# Reshaping a helical minibinder against an Actinomycetota antitoxin

A lone phenylalanine sits in the last helix of the target, an antitoxin from Actinomycetota, offering an aromatic ring among arginines and glutamates. The starting design, a 63-residue minibinder with three helices, lies against this ring and the helices that precede it.

Target sequence: MTVIPLADAKARLSAVVDEVRDTHDRVVITRNGRPEVVMLAVSDLEALEETLDLLSTPGALEQIRQAEADIDAGKGIDADQLRREFAARLEREQQ

Starting binder sequence: MSLLGLIALIFKELREIQKEGELTGEKLLEAHEKIEEKYKEFEKSGINASEAFQIALKVVENQ

All structures and effects on binding here are computed, and none has been tested by experiment.

The binder's first helix meets target Ala47, Glu50, Thr51 and Leu54. Its second follows the target from Ala79 to Glu93, passing Phe86, and its third spans target Ile64, Ala67 and Ile71 while also reaching Phe86. Each round makes one or two swaps in the current lead, the best design so far, and is judged against it.

## Round 1: Leu29Met + Ser45Phe

Leu29Met + Ser45Phe is predicted to be tolerated, with no advantage. In the binder's second helix, Met29 keeps leucine's contact with target Phe86 but trades Arg83 for Ala87. Binder Ser45 had no steady partner, whereas Phe45 and nearby Phe42 now rest on target His24. The extra contact brings no net benefit, so the starting design remains the current lead.

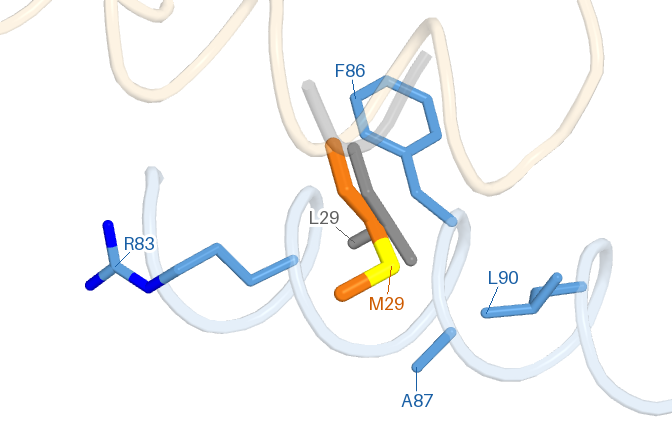
Leu29Met, with the old side chain in gray, the new one in orange, and target Arg83, Phe86, Ala87 and Leu90 in blue. Dashes in these pictures mark polar contacts in a single prediction; the text goes by what most predictions agree on, which may be fewer bonds.

## Round 2: His32Phe + Glu41Tyr

With His32Phe + Glu41Tyr, the design is more likely to bind, by the model. Binder Phe32 keeps histidine's contacts with target Ala79, Leu82 and Phe86 and adds Arg83. A nonpolar ring plausibly suits this largely greasy patch better than a polar one. Farther along the second helix, Tyr41 reaches target His24, where glutamate had no lasting contact. Either swap could be responsible, and both are carried forward.

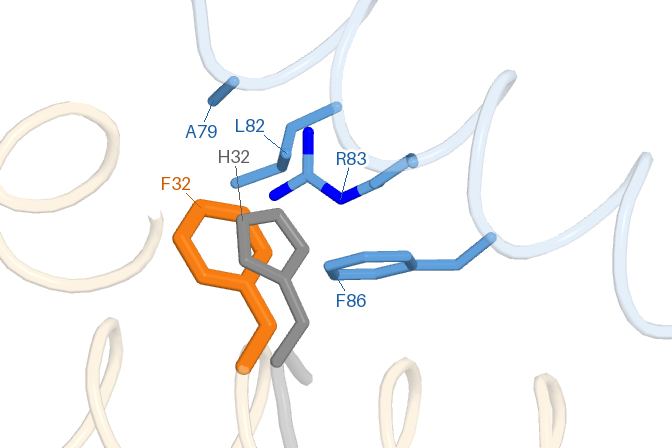
His32Phe beside target Ala79, Leu82, Arg83 and Phe86.

## Round 3: Ala8Ile + Leu28Gly

Ala8Ile + Leu28Gly is predicted to be severely damaging. Binder Ala8 sat against target Glu50, Thr51 and Leu54, and binder Leu28 against Phe86 and Arg89. The variant cannot be placed reliably, so its contacts are unknown. Branched isoleucine may crowd the first site, while glycine strips a side chain from the second and may loosen the helix. Both are dropped.

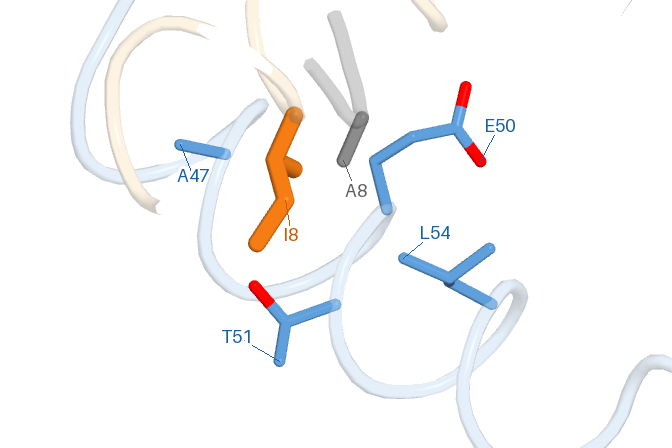
Ala8Ile with target Ala47, Glu50, Thr51 and Leu54.

## Round 4: Ile7Val + Phe53Tyr

Ile7Val + Phe53Tyr leaves the design about as likely to bind, by the model. In the binder's first helix, the shorter Val7 leaves target Ile64 and only grazes Leu54. In the third, Tyr53 meets target Leu82 and Phe86 as phenylalanine did, suggesting room for a hydroxyl on the ring. The current lead stands.

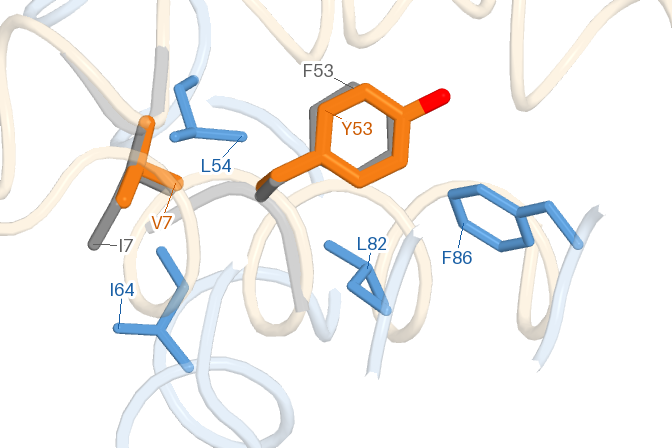
Ile7Val + Phe53Tyr near target Leu54, Ile64, Leu82 and Phe86.

## Round 5: Tyr41Thr

Tyr41Thr is predicted to be neutral. Binder Thr41 still touches target His24 and adds a hydrogen bond to it, so a large ring appears unnecessary here. With nothing gained overall, tyrosine stays.

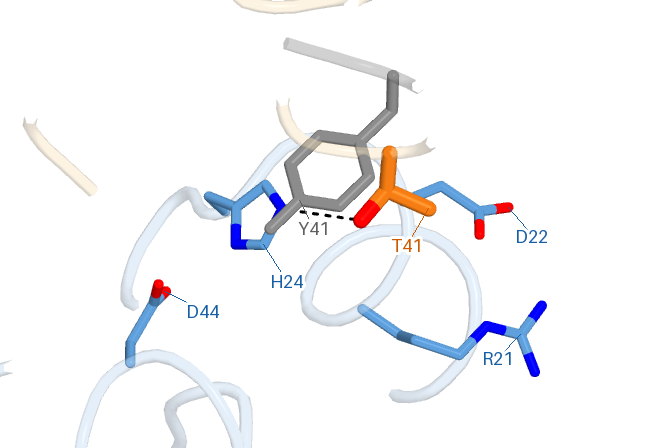
Tyr41Thr with target Arg21, Asp22, His24 and Asp44.

## Round 6: Leu23Trp

By the model, Leu23Trp makes binding neither more nor less likely. In the loop before the binder's second helix, leucine only brushed target Arg89 and Glu93. Trp23 hydrogen-bonds to Arg89 through its backbone, an interaction that needs no bulky side chain. The swap is not kept.

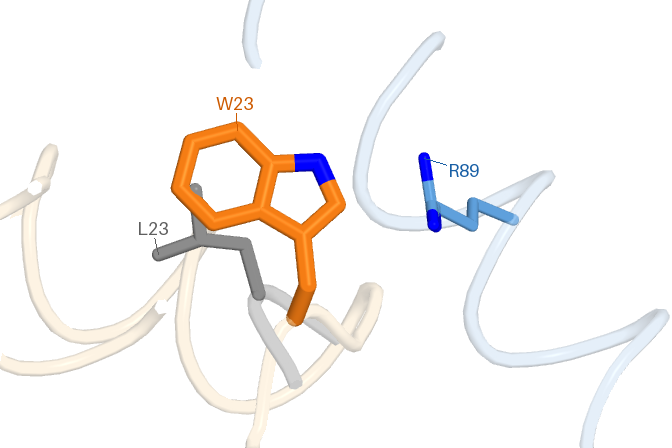
Leu23Trp next to target Arg89.

## Round 7: Glu36Met

Glu36Met is predicted to be tolerated, without improvement. Binder Glu36 formed a salt bridge with target Arg83, while uncharged methionine merely skims Ala79 and Arg83. Binder Glu33, one helical turn away, picks up the bridge, which may cushion the loss. The current lead is unchanged.

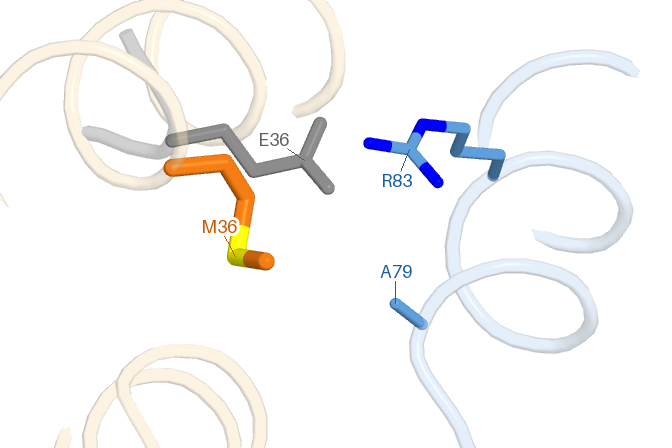
Glu36Met facing target Ala79 and Arg83.

## Round 8: Lys12Met

Lys12Met makes the design less likely to bind, by the model. Both side chains lie against target Glu50 from the binder's first helix, so the contacts alone do not explain the decline. Charge is a reasonable guess, since methionine removes a positive group beside an acidic stretch of the target. Lysine stays.

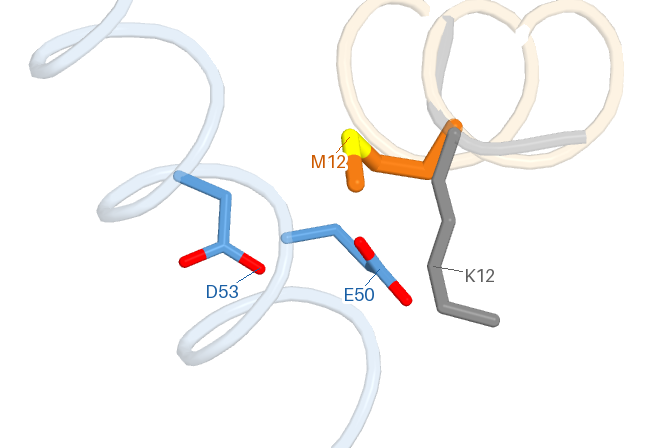
Lys12Met near target Glu50 and Asp53.

## Round 9: Thr24Glu + Phe53Ile

The prediction for Thr24Glu + Phe53Ile is heavy damage. Binder Thr24, in a loop, hardly reached target Arg89 and Glu93, and glutamate now puts a like charge near Glu93. Binder Ile53 holds target Leu82 but loses the contact its ring made with Phe86. Repulsion and lost aromatic packing could both contribute, and the pair is discarded.

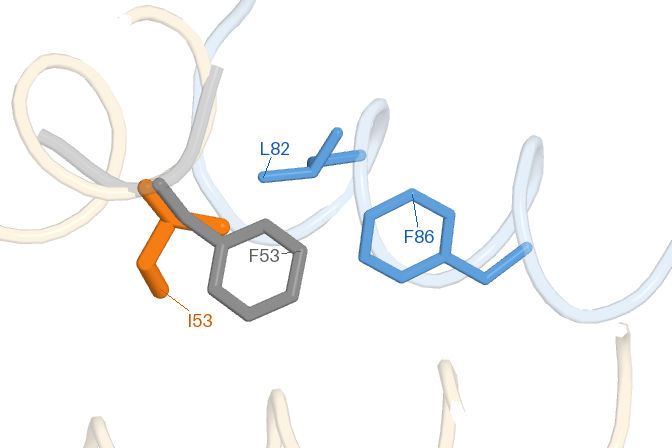
Phe53Ile beside target Leu82 and Phe86.

## Round 10: Phe11Leu + Lys38Ser

Phe11Leu + Lys38Ser is predicted to make little difference. Binder Leu11 has a lighter hold on target Leu54 than phenylalanine had, but binder Leu4 gains contacts with target Leu54 and Leu61, perhaps compensating. Binder position 38 stays peripheral, grazing target His24 instead of Glu46. Neither swap is adopted.

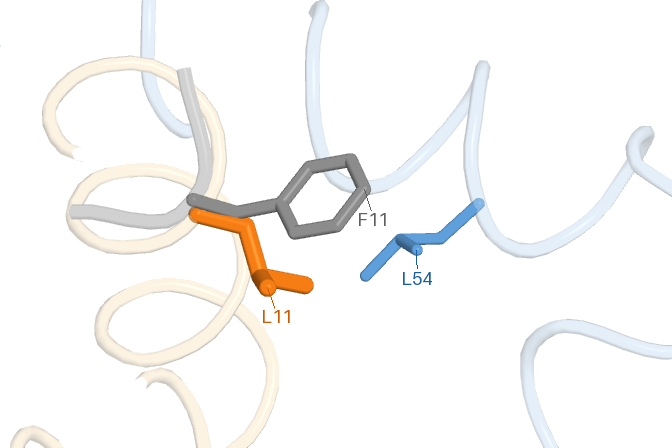
Phe11Leu next to target Leu54.

## Round 11: Tyr41Asn + Glu61Ile

After Tyr41Asn + Glu61Ile, binding is about as likely as before, by the model. The binder gives up both Tyr41's contact with target His24 and Glu61's salt bridge with target Arg89, and neither replacement finds a steady partner. Those interactions seem dispensable, which hints that Phe32 mattered more in round 2. The current lead holds.

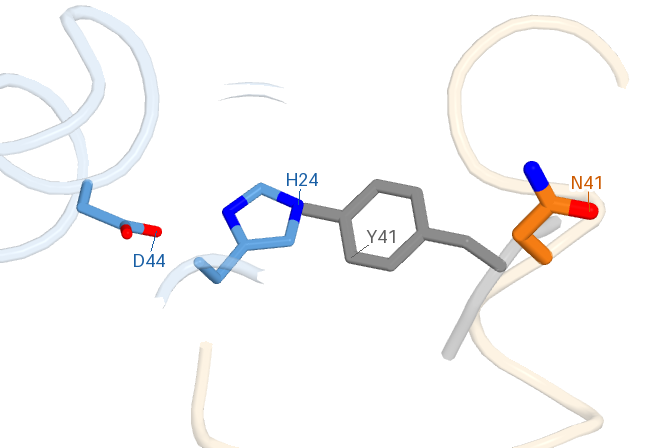
Tyr41Asn with target His24 and Asp44.

## Round 12: Ile55Phe + Val59Ser

Ile55Phe + Val59Ser leaves the design far less likely to bind, by the model. In the binder's third helix, Ile55 lay on target Ile64, Ala67, Glu68 and Ile71, and Val59 on target Ala60, Gln63 and Ile64. No trustworthy arrangement emerges for the variant. The ring may be too large for its space, and serine too small and polar to replace valine. Both are rejected.

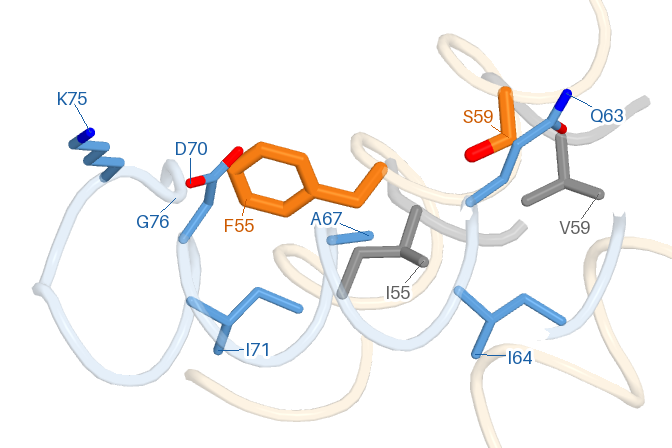
Ile55Phe + Val59Ser with target residues including Gln63, Ile64, Ala67 and Ile71.

## Round 13: Leu57Phe

Leu57Phe is predicted to be tolerated but no better. Either side chain reaches target Phe86 from the binder's third helix, so leucine apparently supplies enough nonpolar surface already. It remains in place.

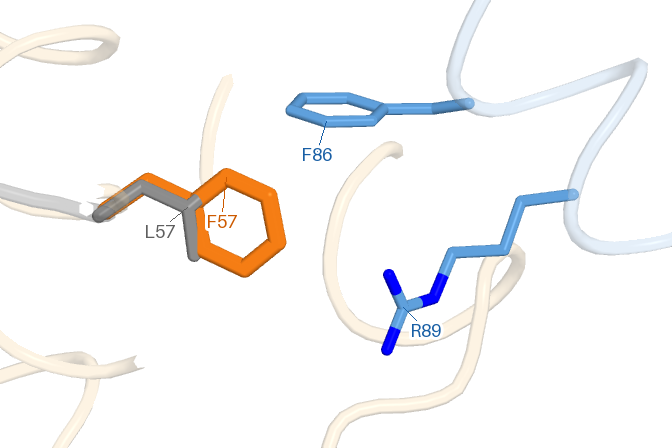
Leu57Phe near target Phe86 and Arg89.

## Round 14: Ala8Asn + Lys58Tyr

Together, Ala8Asn + Lys58Tyr are predicted to be damaging. Binder Asn8 hydrogen-bonds to target Glu50 and Asp53 and keeps Leu54, but the first helix loses packing against target Glu46, Ala47 and Thr51. Binder Tyr58 exchanges a salt bridge with target Asp70 for a hydrogen bond, and rests on Ala67, Asp70 and Ile71. Disturbed first-helix packing may outweigh the new bonds, though neither swap is isolated. Both are dropped.

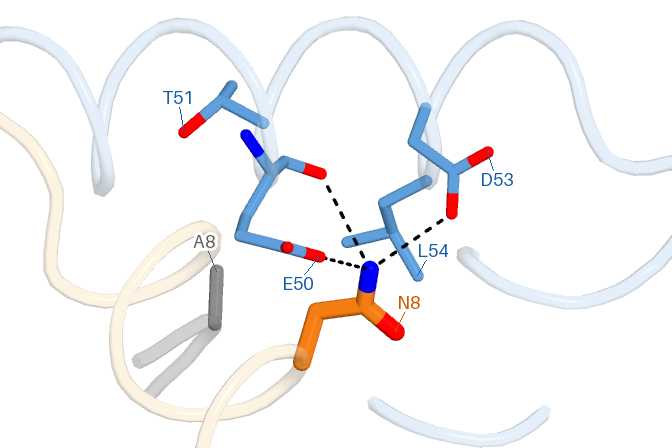
Ala8Asn among target Glu50, Thr51, Asp53 and Leu54.

## Round 15: Gly25Ala + Tyr41Phe

By the model, Gly25Ala + Tyr41Phe makes binding less likely. Binder Ala25 keeps glycine's backbone hydrogen bond to target Glu93 and adds contacts with Arg89 and Leu90, while binder Leu28 loses Arg89. Binder Phe41 still meets target His24. Because position 41 has accepted larger changes, suspicion falls on the added methyl at the start of the second helix, without proof. Neither swap is kept.

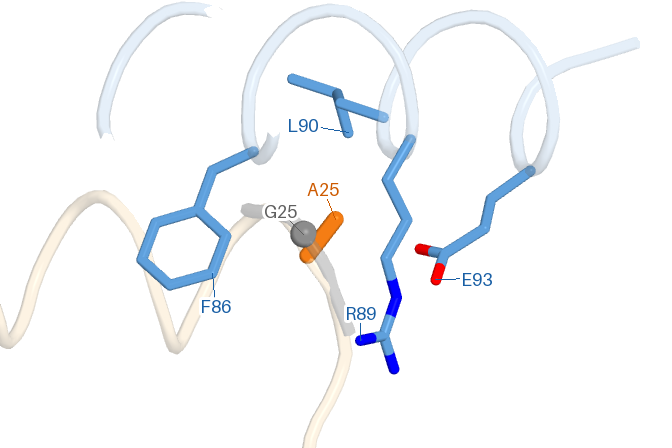
Gly25Ala beside target Phe86, Arg89, Leu90 and Glu93.

## Round 16: Leu28Phe + Phe32Val

Leu28Phe + Phe32Val is predicted to be strongly damaging. Binder Val32 retains only target Arg83, losing Ala79, Leu82 and Phe86. Binder Phe28 keeps target Phe86 and trades Arg89 for Leu82, while its neighbor Leu29 slips off Phe86. A ring placed one turn away apparently cannot stand in for the one removed. The current lead is retained.

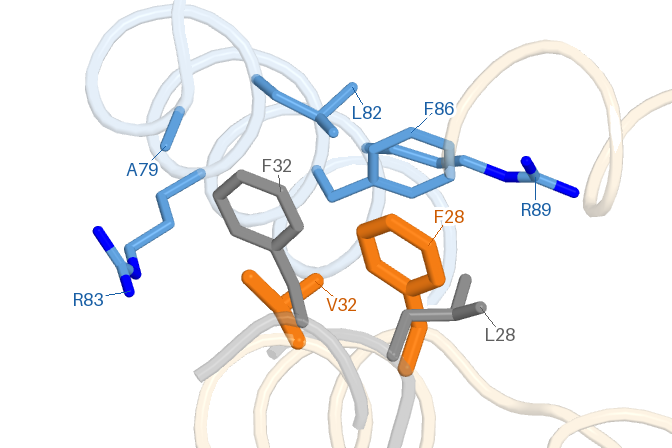
Leu28Phe + Phe32Val with target Ala79, Leu82, Arg83, Phe86 and Arg89.

## Round 17: Leu9Arg + Val59Asn

With Leu9Arg + Val59Asn, the design is less likely to bind, by the model. Binder Leu9 covered target Glu46, Ala47 and Glu50, yet arginine finds no steady partner despite those acids. Binder position 59 moves from target Ala60, Gln63 and Ile64 to Leu54 and Thr57, suggesting a shifted fit. Both swaps put polar groups where nonpolar side chains were seated, a plausible cost, and both are set aside.

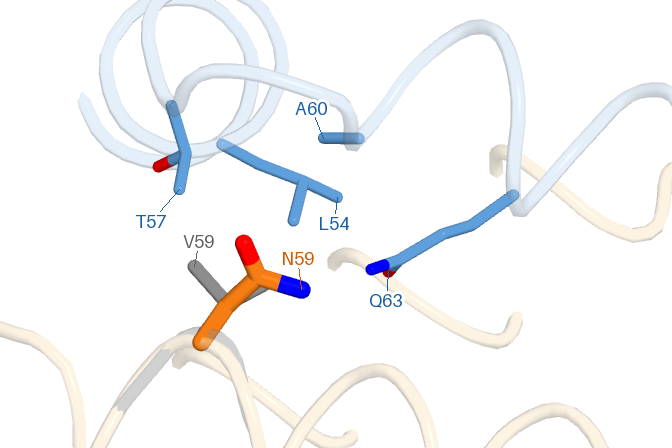
Val59Asn, with the old binder laid onto the new pose, near target Leu54, Thr57, Ala60 and Gln63.

## Round 18: Gln54Tyr

Gln54Tyr is predicted to be advantageous. In the binder's third helix, glutamine touched target Ile77 and Leu82 and hydrogen-bonded to the Ile77 backbone. Tyrosine gives up that bond but keeps both neighbors and extends to Ala67 and Ile71. Binder Ser50 also gains a hydrogen bond to the backbone of target Ala79, while binder Lys58 loses its bridge to target Asp70.

This single swap earns the credit, probably because its ring spans nonpolar surface on two target helices and the loop between them. It joins the current lead.

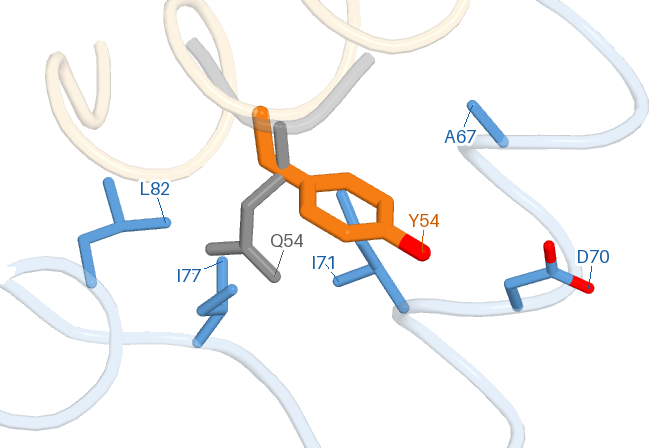
Gln54Tyr among target Ala67, Asp70, Ile71, Ile77 and Leu82.

## Round 19: Glu36Arg + Lys58Phe

Glu36Arg + Lys58Phe makes the design more likely to bind, by the model. Binder Lys58 was touching only target Ala67, and phenylalanine spreads across Gln63, Gln66 and Ala67. Binder Arg36 replaces a salt bridge with a like charge near target Arg83, but binder Glu33 takes over the bridge, as in round 7. Broader packing may outweigh a softened repulsion, although the two effects cannot be separated. Both swaps are kept.

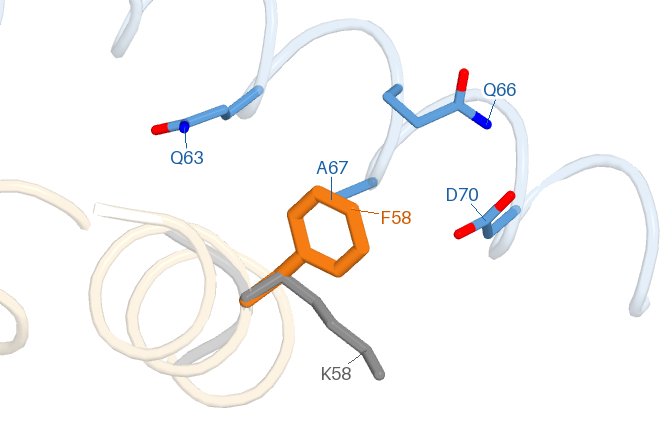
Lys58Phe beside target Gln63, Gln66, Ala67 and Asp70.

## The design with His32Phe + Glu36Arg + Glu41Tyr + Gln54Tyr + Lys58Phe

The best design overall combines the swaps from rounds 2, 18 and 19. It is far more likely to bind than the starting design, by the model, and its interface is predicted with confidence.

Final binder sequence: MSLLGLIALIFKELREIQKEGELTGEKLLEAFEKIREKYKYFEKSGINASEAFYIALFVVENQ

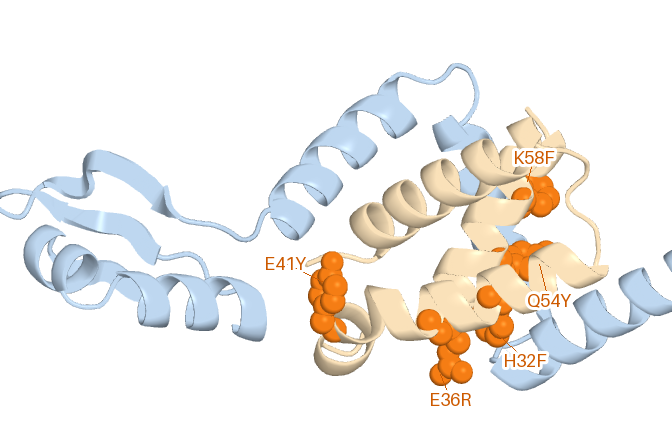
The whole final complex, with the target in pale blue, the binder in pale orange and the side chains that differ from the start as orange spheres.

## What this target wants from a binder

The predictions favor nonpolar cover around target Leu82 and Phe86, with aromatic rings at binder positions 32 and 53, supported by leucines at 28, 29 and 57. Both paired swaps that replaced one of those rings with a branched side chain fared very poorly. Along target Ala60 to Ile77, they favor Tyr54 and compact, nonpolar Ile55 and Val59 on the binder. Phe58 also looks useful, though it appeared only alongside Arg36.

Against target Glu46 to Leu54, the preferred binder has small Ala8, nonpolar Leu9 and positive Lys12. Binder positions 23, 36, 41 and 61 appear more forgiving, and an individual salt bridge can be expendable.

The predictions argue against removing the charge at binder position 12. Less certainly, because the evidence comes from pairs, they discourage enlarging positions 8, 25 or 55, putting glycine at 28, making 9 or 59 polar, and placing an acid beside target Glu93. Overall, they favor well-fitted nonpolar surface over simply adding hydrogen bonds.